User: The target is the leucine-responsive regulatory protein from Pseudomonadota, possibly one domain of it: MDVFDRKILSALQHDGRLTNGELAERVGLSSSQCSRRRTQLELSGVIEGYVARVNPLKVGIALTSMISVTLNNHNESNAEDLRKLLKSNEKVLDAYALTGEMDYHIKVVSADLEDLSDFINKVLLSHDAVQNVRTSIALGTIKSSTVLPLDQA
The starting binder is an 81-residue minibinder: GEAERAVDRLRVYLMLLESLGRDSDYPEEEIRRLESEAREVLRAAREGGDPEDIRERAEELIERMDDYLEEVIRELRRRAQ
Where does the binder sit?

Reply: On a patch built from target helix residues L113, E114, L116, S117, I120, N121 and L125, strand residues V133, R134, T135 and I137, and loop residues L139 and G140. It is mostly greasy, with charges at E114 and R134. Binder helices 1 and 3 cover it. In helix 1, R9 forms a salt bridge with target E114, V12 lies against S117 and I120, Y13 covers L113 and S117, and L16 touches L116 and T135. In helix 3, L69, E70 and I73 meet L113, while L76 and R77 reach L139. Everything said here about binding, structures and outcomes alike, comes from computation, not measurement.

User: The first variant swaps D66V and R77W, both in helix 3. What happens?

Reply: It is predicted to bind worse, so the start remains the incumbent. R77 hydrogen-bonds the backbone of target A62 and lies along L139; W77 rests on L57 instead. V66 still only grazes L113. The lost hydrogen bond is a likely cost, since tryptophan cannot replace arginine's charge.

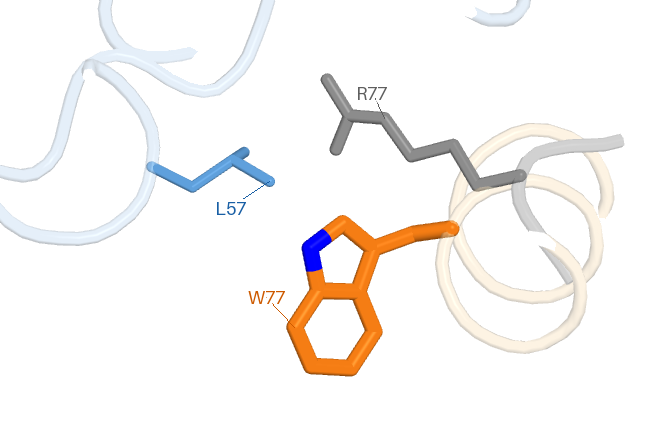
R77W beside target L57, with the old side chain gray, the new one orange and the target blue. Throughout, dashed lines are the polar contacts of just the one model drawn; some don't hold up in repeat predictions, and the text doesn't count them.

User: Next, Y13K in helix 1 comes with D66Q, I73M and R77D in helix 3. How does that variant do?

Reply: Predicted affinity is far lower, and the incumbent stays. Y13 covers L113 and S117 and hydrogen-bonds the backbone of E114, while I73 sits on L113. With the swaps, the model settles on no clear placement, so new contacts can't be read. Losing the aromatic ring at 13 probably hurts on so greasy a surface, but four swaps came together.

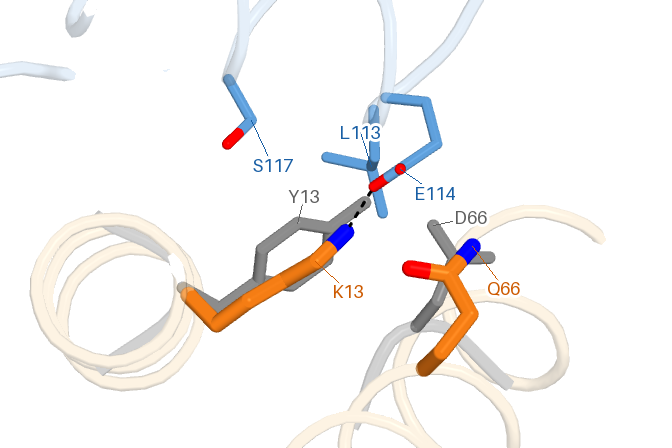
Y13K and D66Q near target L113, E114 and S117.

User: What about R9Y and V12L in helix 1, with D66P and R77M in helix 3?

Reply: This variant is predicted to bind worse, and nothing carries forward. R9 pairs with target E114, and tyrosine has no positive charge to do so; that may be part of the loss. The pose is too uncertain to show what L12, P66 or M77 touch.

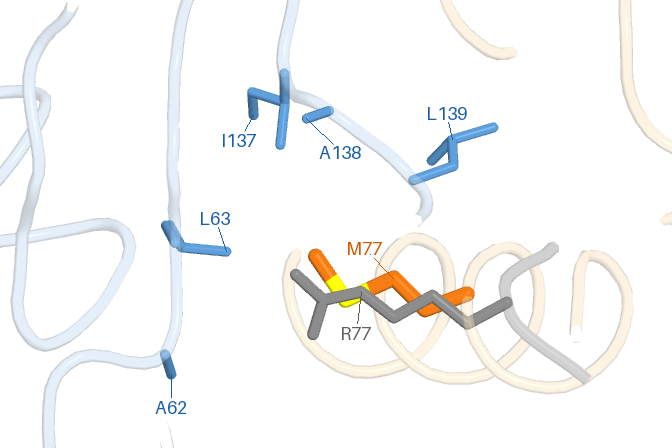
R77M near target A62, L63, I137, A138 and L139.

User: Now D8N and V12I, both in helix 1. Does the larger side chain at 12 matter?

Reply: The pair is predicted to diminish binding, so the incumbent holds. I12 keeps S117 and I120 and adds N121 and L125, M15 gains I120, and N8 grazes N121 just as D8 does. Only Y13's contact with S117 disappears. These contacts don't explain the result: more touching at 12 does not bring a better prediction.

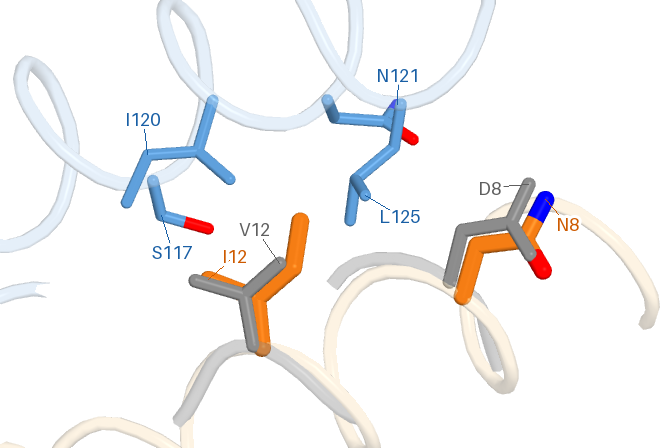
V12I and D8N near target S117, I120, N121 and L125.

User: Then S19T in helix 1 and E70R in helix 3?

Reply: Predicted affinity is about the same, and the incumbent is kept. S19 hydrogen-bonds the backbone of target T135, whereas T19 merely brushes that residue. R70 has a looser hold on L113 than E70 does. M15 gains contact with I120, which may offset those losses.

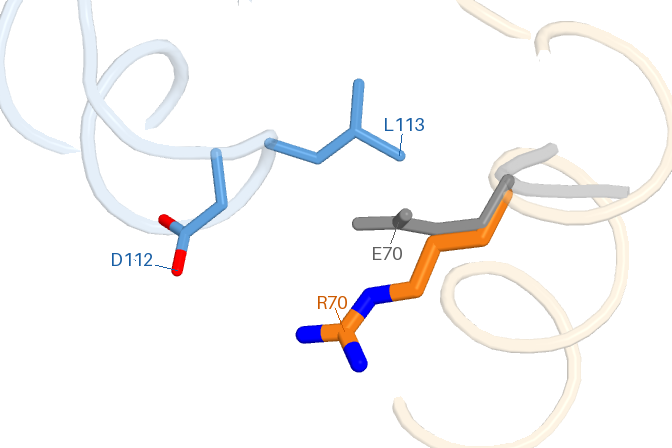
E70R near target D112 and L113.

User: The next variant pairs D8Y with R9E in helix 1. What does reversing the charge at 9 do?

Reply: It is predicted to bind worse, leaving the incumbent in place. R9 forms a salt bridge with target E114; E9 puts a second negative charge near it, and repulsion is the likely problem. Y8 makes no more of N121 than D8 does.

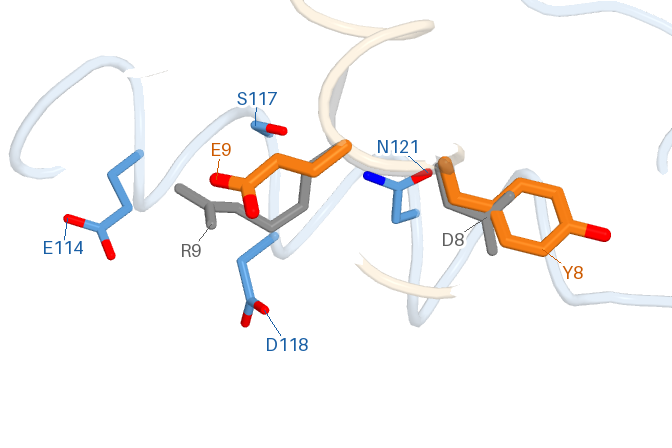
R9E and D8Y near target E114, S117, D118 and N121.

User: L16F and D23E, again in helix 1?

Reply: Predicted affinity is higher, and both swaps carry forward into a new incumbent. L16 touches L116 and T135, while F16 spreads over L113, L116, S117 and I120. A larger aromatic side chain plausibly suits this greasy stretch. Position 23 has no steady target contact before or after, so F16 is the likelier source of the gain, though the two swaps are not tested apart.

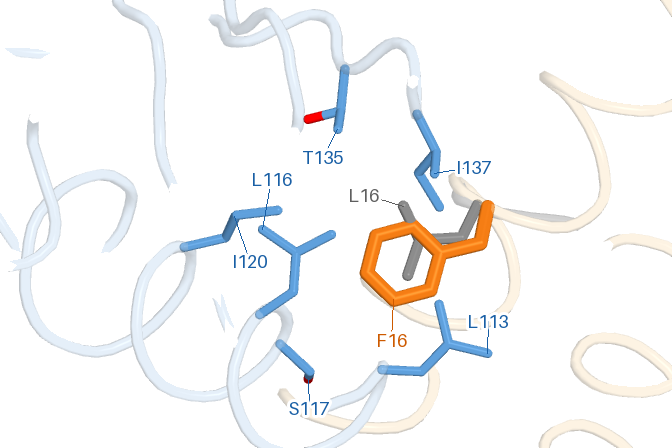
L16F near target L113, L116, S117, I120, T135 and I137.

User: On that background, R9W, V12L and M15Q in helix 1 join I73F in helix 3. The result?

Reply: This variant is predicted to bind far worse, and the incumbent is unchanged. It gives up R9's charge pairing with E114, and glutamine puts a polar group where M15 rests on target V133. Either could contribute, but the model finds no dependable placement, so the blame can't be divided.

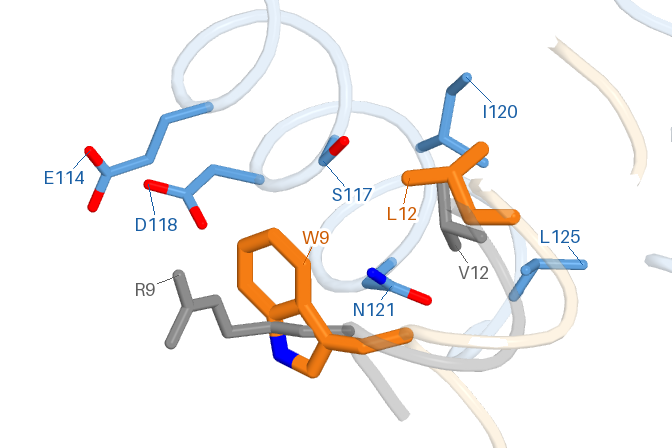
V12L and R9W near target E114, S117, D118, I120, N121 and L125.

User: And L69A with L76R, both in helix 3?

Reply: The two swaps are predicted to diminish binding and are not kept. L69 covers target L113, but the small A69 only skims it, which probably exposes greasy surface. R76 still lies along L139, as L76 does. S19 also loses its hydrogen bond to the backbone of T135.

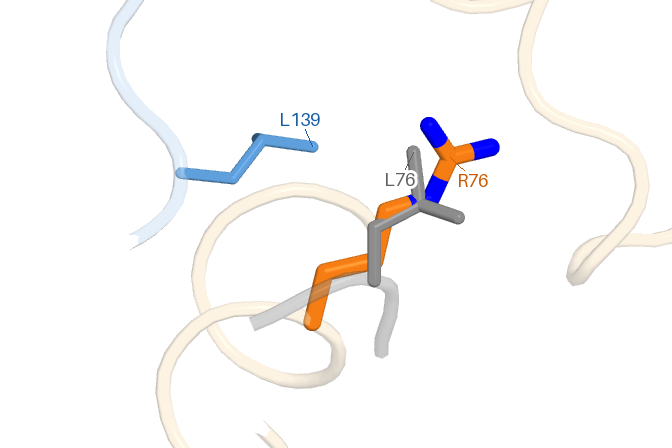
L76R beside target L139.

User: R9D and M15F in helix 1?

Reply: Predicted affinity is lower, and the incumbent stands. D9 hydrogen-bonds S117 and N121 but gives up the salt bridge with E114, and its negative charge is a poor match for that glutamate. F15 finds no steady partner in place of V133. The new hydrogen bonds apparently don't compensate.

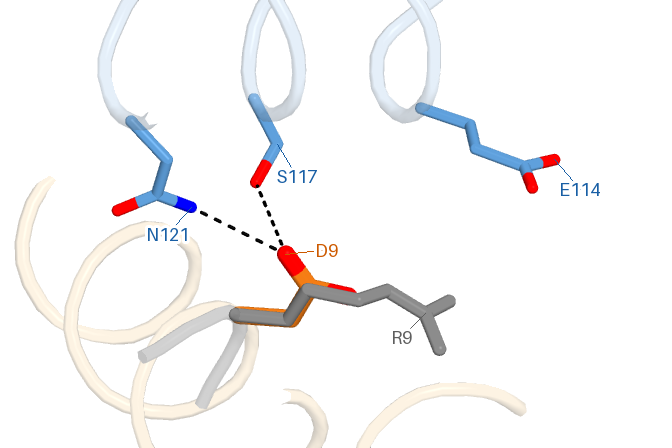
R9D near target E114, S117 and N121.

User: Next, L69M and I73R in helix 3, where both original residues sit on L113.

Reply: The variant is predicted to bind far worse, so neither swap is adopted. A charged arginine at 73 is probably ill suited to a spot facing target L113. No trustworthy pose emerges, so M69's share of the loss is unknown.

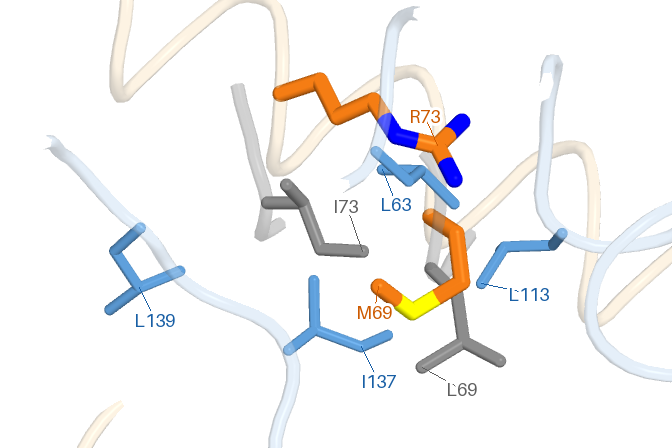
I73R and L69M near target L63, L113, I137 and L139.

User: R9M, Y13M and F16L in helix 1, plus L76F in helix 3?

Reply: Predicted affinity is much lower; the incumbent keeps its place. The variant removes the positive charge facing E114, and both aromatic rings, Y13 and F16, that cover L113. Losing all three together plausibly weakens helix 1's hold. The placement is unclear, so F76's effect can't be judged.

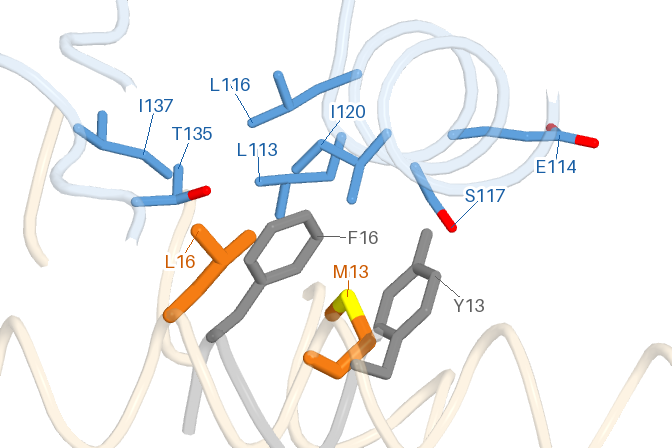
F16L and Y13M near target L113, E114, L116, S117, I120, T135 and I137.

User: D8L and F16L in helix 1, with L69F and L76V in helix 3?

Reply: This combination is predicted to bind far worse, and none of it is retained. F16 spans L113, L116, S117 and I120, and going back to leucine likely gives up some of that cover. With the pose unresolved, the parts played by L8, F69 and V76 stay open.

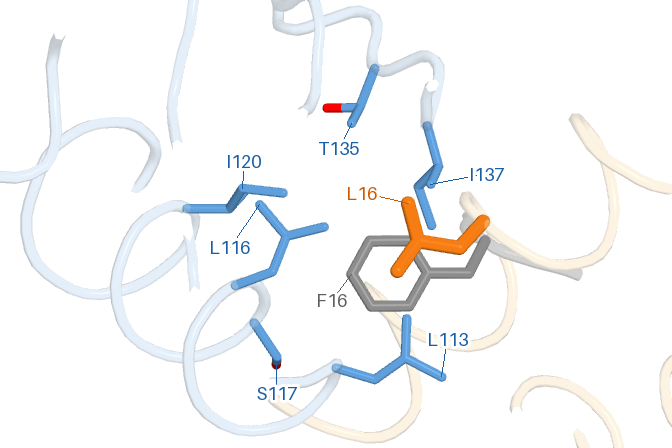
F16L near target L113, L116, S117, I120, T135 and I137.

User: Y68K and A80Y, both in helix 3 and both at positions without steady target contact?

Reply: The variant is predicted to bind better, and both swaps join the incumbent. Y80 now lies against L139 and G140, a likely reason for the gain, since K68 still meets nothing steadily. The improvement comes even though S19 loses its hydrogen bond to T135's backbone and E70 its contact with L113.

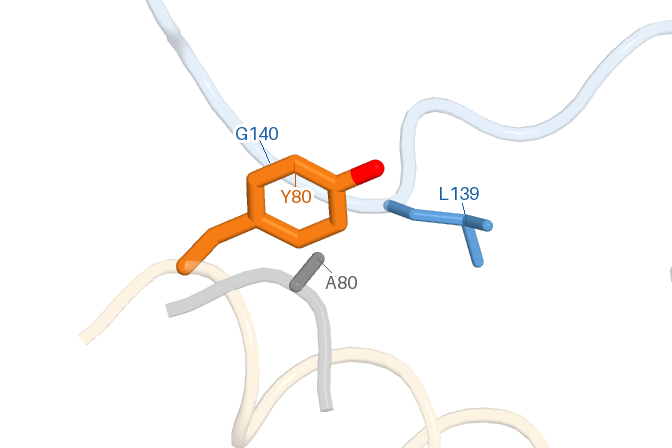
A80Y beside target L139 and G140.

User: L69Y and L76I, in the same helix?

Reply: Predicted affinity is far lower, so the incumbent remains. Y69 touches L113 and adds I137, I76 still meets L139, and E23 gains L139. But D8's backbone loses its hydrogen bond to N121, and R77 loses both its hydrogen bond to A138's backbone and its contact with L139. Those losses may matter, though they hardly account for so large a drop.

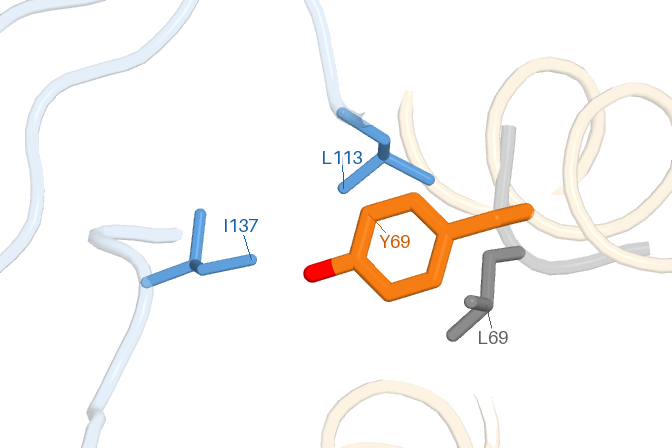
L69Y near target L113 and I137.

User: Now D8A and S19E in helix 1, with D66R and R77S in helix 3.

Reply: These four swaps are predicted to boost binding, and all are carried forward. E19 forms a salt bridge with target R134, where S19 only brushed T135; opposite charges make this a plausible gain. A8 keeps the backbone hydrogen bond to N121. S77 trades R77's hydrogen bonds to the backbones of A62 and A138 for one to L139's. R66 grazes L113 and E114, as D66 does. Y13 gains a hydrogen bond to E114 but leaves S117. No swap is tested alone.

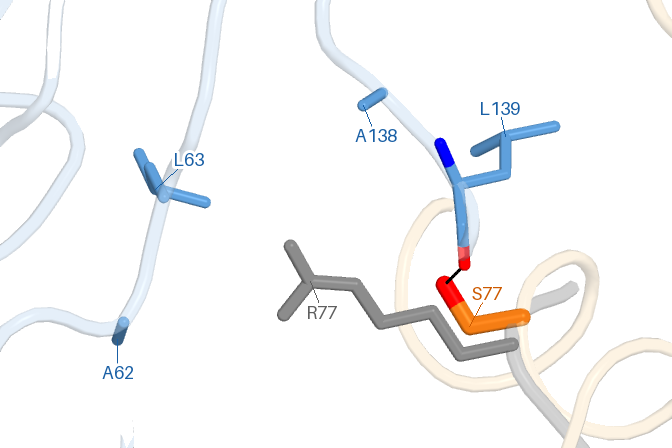
R77S near target A62, L63, A138 and L139.

User: Which design is best overall?

Reply: This latest incumbent, carrying D8A, L16F, S19E, D23E, D66R, Y68K, R77S and A80Y. Its predicted affinity is far higher than the start's, and its modelled interface is confident. The full sequence: GEAERAVARLRVYLMFLEELGRESDYPEEEIRRLESEAREVLRAAREGGDPEDIRERAEELIERMRDKLEEVIRELSRRYQ

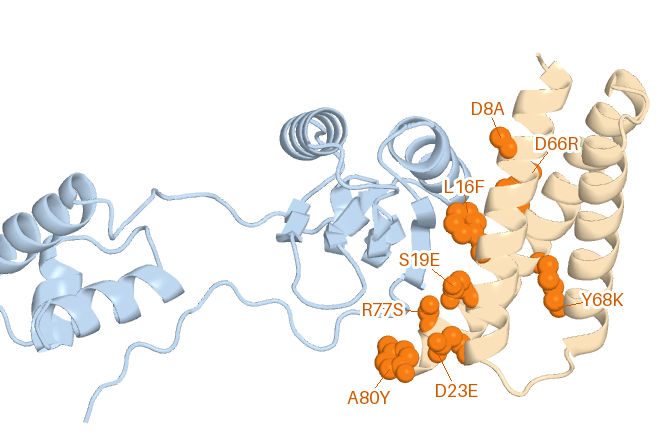
The whole final complex, target pale blue and binder pale orange, with the side chains that differ from the start as orange spheres.

User: So what does this target want from a binder?

Reply: The predictions favor a greasy core edged with matched charges.

At 9, keep arginine opposite target E114: every variant replacing it is predicted to bind worse, including both with an acid there. At 13, keep tyrosine, which covers L113 and hydrogen-bonds E114; lysine and methionine appear only in much weaker variants. At 16, phenylalanine looks best, spanning L113 to I120. At 12, valine is the safe choice, since neither leucine nor isoleucine helps. At 15, methionine is favored over glutamine or phenylalanine.

In helix 3, keep leucine at 69 and isoleucine at 73 for L113, and leucine at 76 for L139. Every variant changing them falls, though always with other swaps present.

At the edges, an acid at 19 suits target R134, and tyrosine at 80 suits L139 and G140. Serine at 77 works in the best design, while tryptophan, aspartate and methionine there come with losses. Avoid negative charge near E114, and be wary of positive charge near R134: binder R22 already sits close to it, an unresolved blemish. Because swaps came in groups, these are leanings, not proofs.